The starting design is a 63-residue minibinder that pairs its strand with a strand of the target and lays its first helix against a target helix. The target is an anti-sigma factor antagonist from Planobispora. All structures and outcomes here are computed, not measured.

Target sequence: MGFEVVLGSYGKCAVVHLKGALDLATASALRVMIEHLWDFLQEGCLVLHLSSMTFCDSTGIGAMIGVSNGCGERGVRLVLAEAPVMLRRRLTITGLLPLFEMHDSLEGALSDVGWQPEGAGRVSPFAIEA

Starting binder: QKNFPFFFKFKNIKILFLFLKKFRKFIKKLRAKGISNSDFDEETVKDIKEMYKEAEEEAKKKQ

Folding the sequences together gives this model.
Amino acid sequence: MGFEVVLGSYGKCAVVHLKGALDLATASALRVMIEHLWDFLQEGCLVLHLSSMTFCDSTGIGAMIGVSNGCGERGVRLVLAEAPVMLRRRLTITGLLPLFEMHDSLEGALSDVGWQPEGAGRVSPFAIEA
Amino acid sequence: QKNFPFFFKFKNIKILFLFLKKFRKFIKKLRAKGISNSDFDEETVKDIKEMYKEAEEEAKKKQ
Repeated sequence: MGFEVVLGSYGKCAVVHLKGALDLATASALRVMIEHLWDFLQEGCLVLHLSSMTFCDSTGIGAMIGVSNGCGERGVRLVLAEAPVMLRRRLTITGLLPLFEMHDSLEGALSDVGWQPEGAGRVSPFAIEA
Repeated sequence: QKNFPFFFKFKNIKILFLFLKKFRKFIKKLRAKGISNSDFDEETVKDIKEMYKEAEEEAKKKQ
């Protein structure tokens, strides 16, 4: 199954939905994608929507740490939305869970960063990808 | 005042990076004019959607 990405804009927030595996084969793609987005992310936040992530190993975690560091260097708020249980367990075991701001839902993450949804109650297209 | 959200699904990395190359250049131009993401109007989003369409077409020609 291929690596799939959905990119969305919601006011000052960019939402990146990652479907599939984050590992040696795909980690550099995430890094390079975010590098192309720094101007777009300026003055805002990056929400990684992870509800369809199926696998994440140590290389994938390293890529996420790199994204977190890049956001920190630039004053961009990084939020993980709907991280799967397997990822949360790995972050807990490795002691890395406190590095990441987590939300159980995409809607909650967007609300917390101050975005007002258009068309009240609408779930983003990312929820359809479940 | 109104947000004009957009979203694009990228089924493969080639389309993604073809789009991102165009997108980065476009966003840099908007930022130089003082236009932030919250200021995008409908016409701006149409231009971004066209970049996605162009990236898809370019990927097909290279396959």

The binder's Phe6, Phe8 and Phe10 make backbone hydrogen bonds with target Ser9, Leu7 and Val5. Its helix covers a largely nonpolar surface running from target Ala29 to Phe40. Each mutation is made in the binder, on the best design so far, and is judged against that design.

Lys9, on the strand, forms a salt bridge with target Glu4 and touches Val6. Is the Lys9 to Asn variant predicted to bind worse?

Result: No, about equally, so Lys9 stays. Asn keeps the contact with target Val6 but loses the salt bridge, which suggests that this charge pair contributes little.

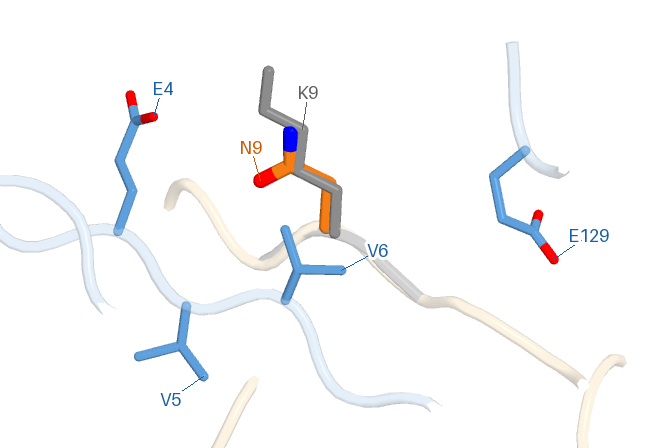
Lys9 to Asn, with the old side chain in gray, the new one in orange, and target Glu4, Val5 and Val6 in blue. Throughout, dashed lines are the polar contacts of just the one model drawn; the discussion ignores those that don't recur across predictions.

On the helix, Phe17 rests on target Ala29, Val32 and Met33, and Arg24 on target His36. Do Phe17 to Trp and Arg24 to Leu make a better predicted binder?

Result: No, a far worse one, with no reliable placement on the target. Trp may be too bulky, or Leu may suit the histidine poorly, but their effects cannot be separated.

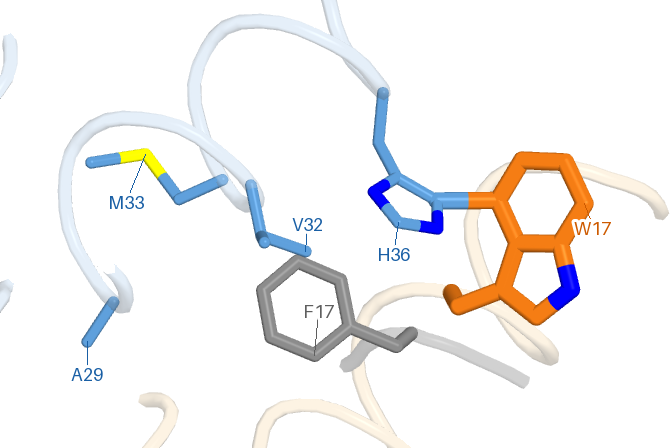
Phe17 to Trp, with target Ala29, Val32, Met33 and His36.

Phe8 pairs its backbone with target Leu7. I'm deciding whether to order the Phe8 to Leu variant. Is it expected to bind better or worse?

Result: Better; predicted binding improves, and this becomes the best design so far. Leu keeps the backbone pairing, while binder Arg31 loses a hydrogen bond to target Gln42. These contacts do not explain the gain.

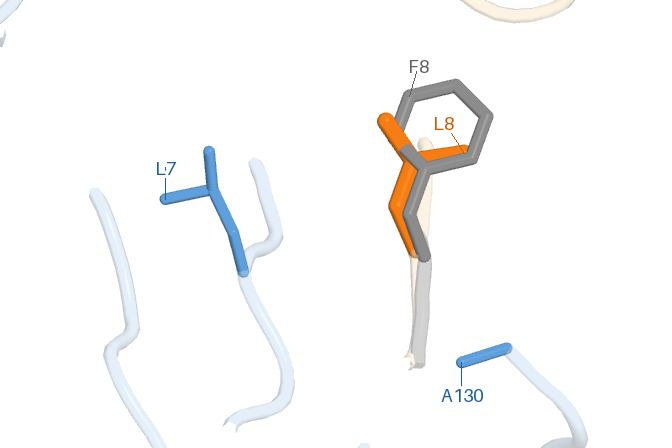
Phe8 to Leu, with target Leu7 and Ala130.

Strand residue Phe7 touches target Tyr10 and Pro125, while loop residue Asn37 lies against target Phe40 and hydrogen-bonds to its backbone. Are Phe7 to Trp and Asn37 to Glu predicted to weaken binding?

Result: Yes, greatly. The binder shifts, Trp moves onto target Val6 and Trp115, and Glu only grazes target Asp39 and Gln42. Binder positions 31 and 37 both lose their hydrogen bonds to target Phe40, which may loosen that end of the interface.

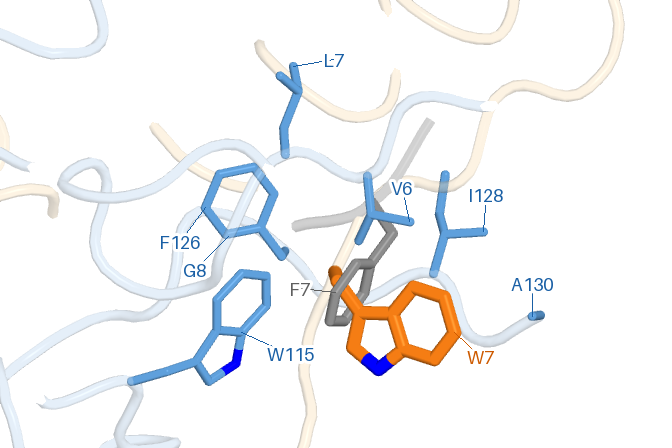
Phe7 to Trp, with target Val6, Trp115 and Ile128.

Leu8 and Phe10 pair with the backbone of target Leu7 and Val5. Do Leu8 to Val and Phe10 to Tyr improve modelled binding?

Result: No, it falls sharply. The binder moves, both new residues make only glancing contact, and Phe6 loses its backbone bond to target Ser9. Disrupted strand pairing is the likely cause.

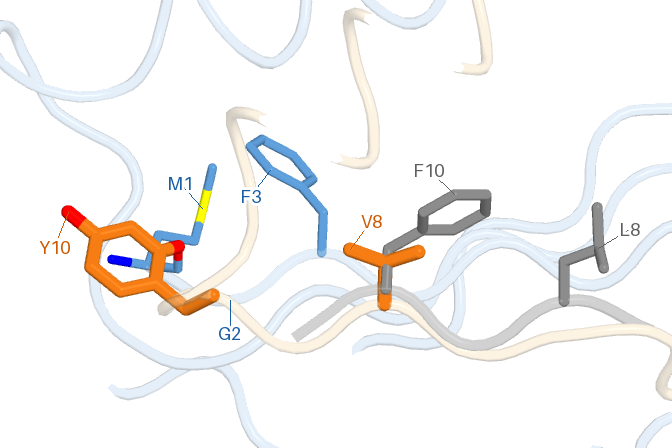
Phe10 to Tyr and Leu8 to Val, with target Met1, Gly2 and Phe3, and the old binder laid onto the new pose.

Gln1, at the binder's tip, has no lasting contact with the target. If I order Gln1 to Asn, should I expect better or worse binding?

Result: Neither, the prediction is about the same, and Gln1 stays. Asn makes no lasting contact either.

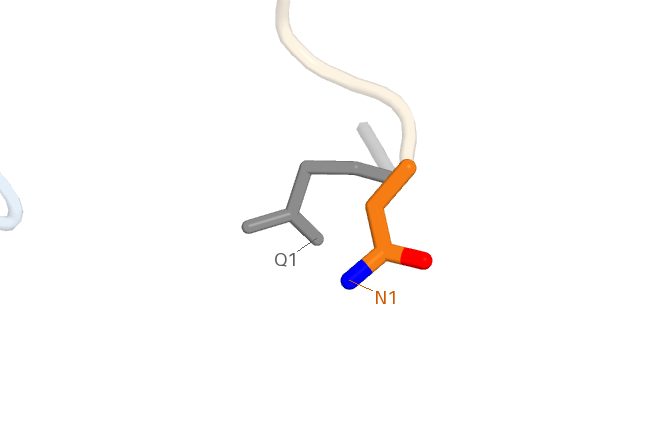
Gln1 to Asn, with no target residue close enough to draw.

Leu16, on the helix, sits against target Met33. Is the Leu16 to Phe variant expected to bind worse?

Result: Yes, far worse. Phe keeps target Met33 and also reaches Val5, so the contacts alone do not explain the drop. The rigid ring may crowd the space between the target's strand and helix.

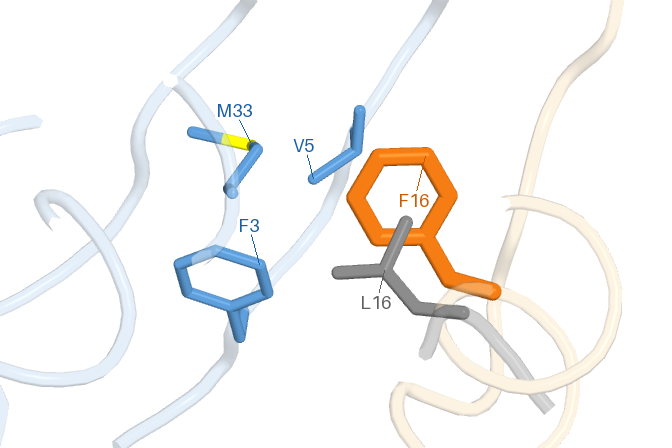
Leu16 to Phe, with target Phe3, Val5 and Met33.

Phe10 pairs with target Val5, and Arg24 leans on target His36. Do Phe10 to Leu and Arg24 to Leu make a better predicted binder?

Result: No, a much worse one, whose position on the target is uncertain. Both designs containing Leu24 fare badly, but each carries another mutation, so the blame remains unassigned.

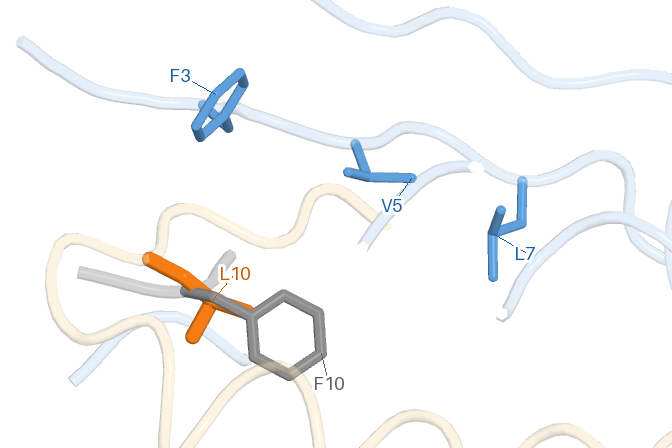
Phe10 to Leu, with target Phe3, Val5 and Leu7.

I'm considering Phe10 to Tyr alone, at the strand position paired with target Val5. Is it predicted to bind better or worse?

Result: Worse; predicted binding drops steeply, and no dependable bound arrangement emerges. Tyr adds only a hydroxyl, which may fit poorly in a snug, nonpolar site. This mutation could account for the earlier loss with Leu8 to Val, leaving Val's own effect unknown.

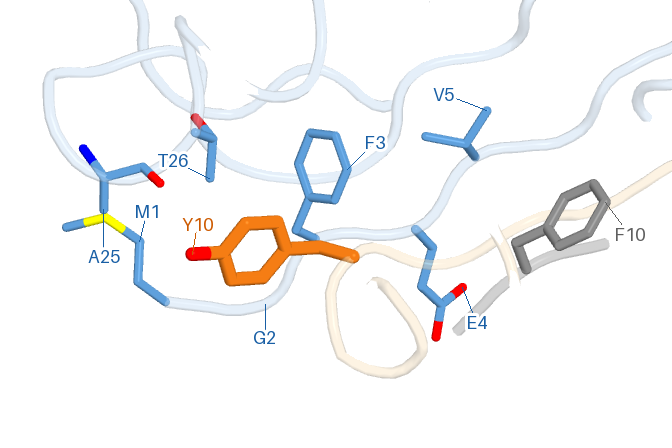
Phe10 to Tyr laid onto the earlier design's pose, with target Phe3, Val5, Ala25 and Thr26.

Phe7 touches target Tyr10 and Pro125, and helix residue Arg31 hydrogen-bonds to the backbone of target Asp39 and Phe40. Are Phe7 to Ile and Arg31 to Asp expected to weaken binding?

Result: Yes, by a wide margin. The binder shifts, Ile meets target Trp115 and Ile128, and Asp holds no stable contact. Asp cannot donate hydrogen bonds to backbone carbonyls as Arg does, which plausibly contributes, though Ile may share the blame.

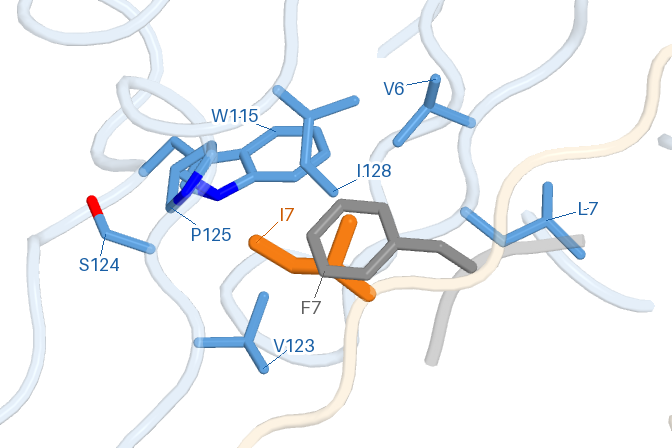
Phe7 to Ile, with target Trp115, Pro125 and Ile128.

Loop residue Ser38 just brushes target Gly11, while Phe7 lies on target Tyr10 and Pro125. Do Phe7 to Glu and Ser38 to Glu make a better predicted binder?

Result: Yes, they do, and both join Leu8 in the best design so far. Glu7 keeps both neighbours and adds a hydrogen bond to target Tyr10. Glu38 settles against target Gly11 and Lys12, whose positive charge may suit it. Either or both could supply the gain.

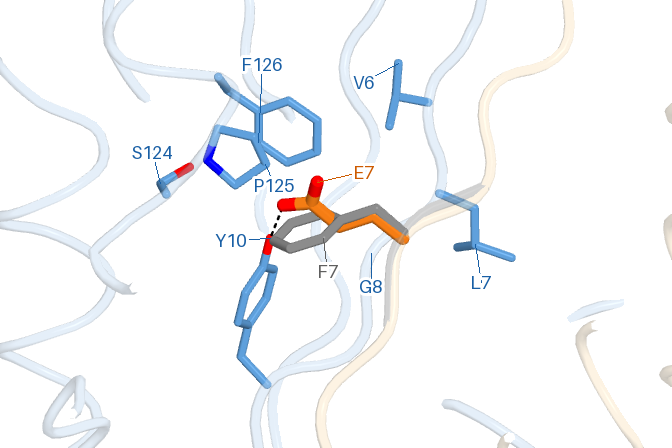
Phe7 to Glu, with target Tyr10, Ser124 and Pro125.

In the binder's loops, Lys2 has no persistent contact and Phe40 meets the target's own Phe40. Should I expect better or worse binding from Lys2 to Asn with Phe40 to Tyr?

Result: Worse; computed binding drops. Asn reaches target Gly11, and Tyr still meets target Phe40. A hydroxyl may be unwelcome in that nonpolar contact, but neither mutation is tested alone.

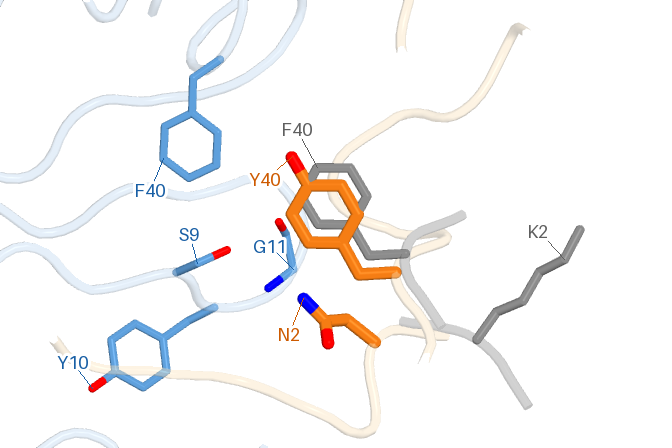
Phe40 to Tyr and Lys2 to Asn, with target Ser9, Tyr10, Gly11 and Phe40.

Phe6 pairs with target Ser9 and touches target Phe40, while Phe17 now covers target Ala29 and Val32. Is the variant with Phe6 to Met and Phe17 to Leu predicted to bind worse?

Result: Yes, much worse. Met keeps the backbone bond but loses target Phe40, and Leu retains only target Val32. The smaller side chains probably cover less nonpolar surface, though their individual costs are unknown.

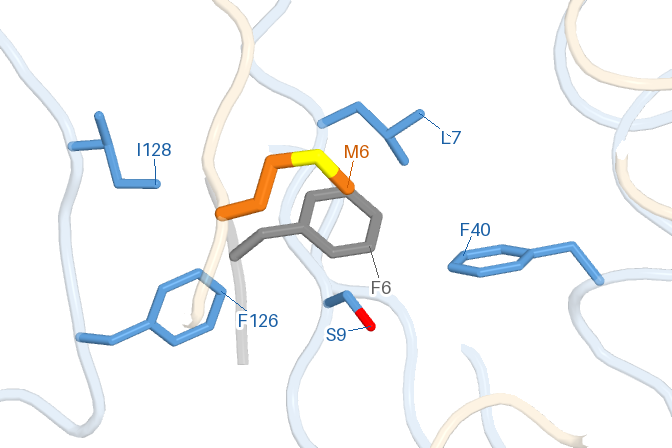
Phe6 to Met, with target Leu7, Ser9 and Phe40.

Loop residue Asn3 lightly touches target Gly11 and Trp115. Does Asn3 to Phe make a better predicted binder?

Result: No, a worse one. Phe sits more firmly against both residues, so the contacts leave the loss unexplained.

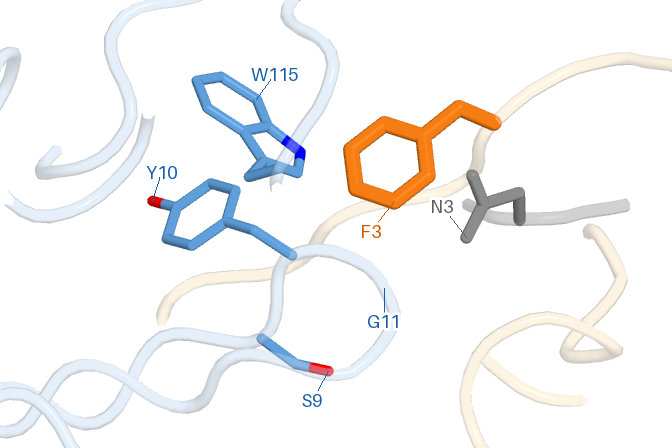
Asn3 to Phe, with target Gly11 and Trp115, and the old binder laid onto the new pose.

Ile13, on the helix, nestles against target Phe3 and Ala29. I'm weighing an order for Ile13 to Leu. Is it expected to bind better or worse?

Result: Neither, it's about the same, and Ile13 stays. Leu touches the same residues, probably because it is similarly sized and equally nonpolar.

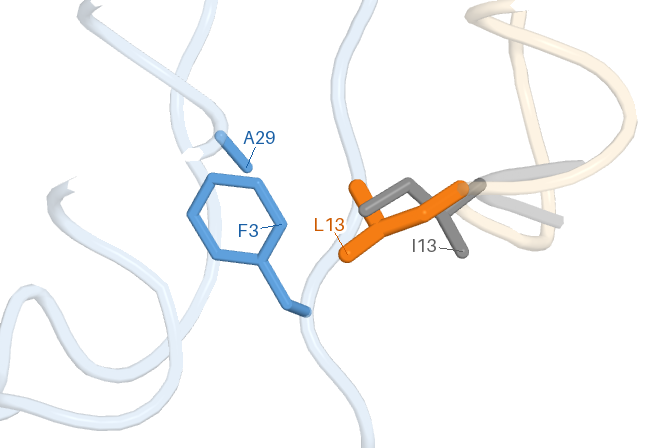
Ile13 to Leu, with target Phe3 and Ala29.

Glu7 hydrogen-bonds to target Tyr10 and touches Pro125. Is the Glu7 to Lys variant predicted to bind worse?

Result: No, about equally, so Glu7 stays. Lys instead touches target Val6 and hydrogen-bonds to the backbone of target Ser124 and Ala127. Long polar side chains of either charge appear to find partners here.

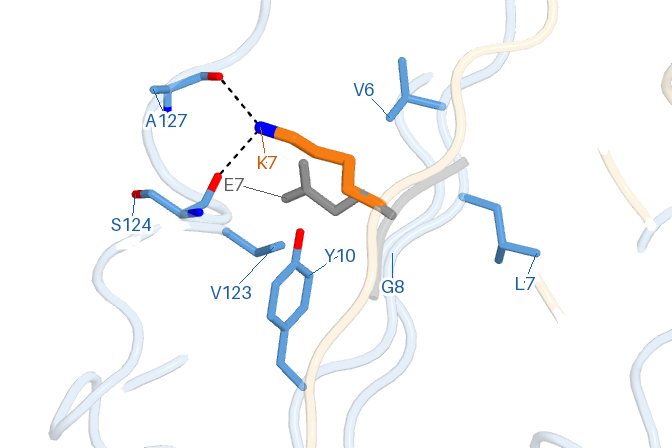
Glu7 to Lys, with target Val6, Tyr10, Ser124 and Ala127.

The best design overall carries Phe7 to Glu, Phe8 to Leu and Ser38 to Glu. It is predicted to bind better than the start, with a confidently modelled interface.

Final binder: QKNFPFELKFKNIKILFLFLKKFRKFIKKLRAKGISNEDFDEETVKDIKEMYKEAEEEAKKKQ

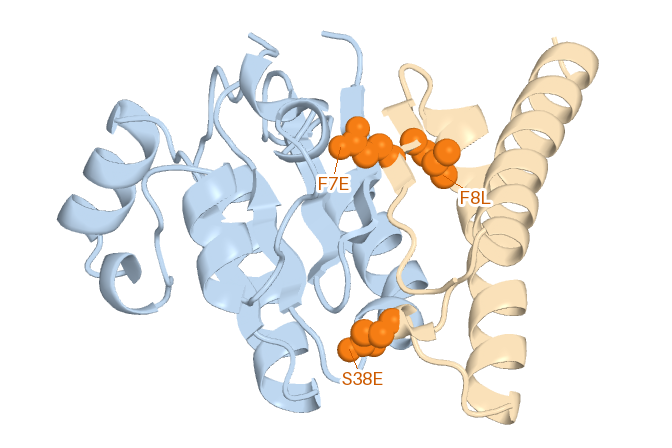
The final complex, with the target in pale blue, the binder in pale orange, and side chains that differ from the start as orange spheres.

Against this target, the predictions favor a binder strand whose positions 6, 8 and 10 pair with target Ser9, Leu7 and Val5, with Leu over Phe at 8 and Phe over Tyr at 10. On the binder's helix they favor medium-sized nonpolar side chains: Ile or Leu at 13, and Leu at 16. Binder Leu20, Phe23 and Ile27 complete that face, though none is varied.

Evidence from paired mutations is less certain. It supports keeping the binder's Phe6, Phe17 and Phe40 for nonpolar packing, Arg24 beside target His36, and Arg31 and Asn37 as hydrogen-bond donors to the backbone around target Phe40. It also favors a long polar residue at binder position 7 together with Glu at 38.

The predictions argue most directly against a ring at binder position 16 and a hydroxyl on the ring at 10, and less strongly against Phe at 3. They favor preserving the strand pairing and the fit of the helix over simply adding contacts.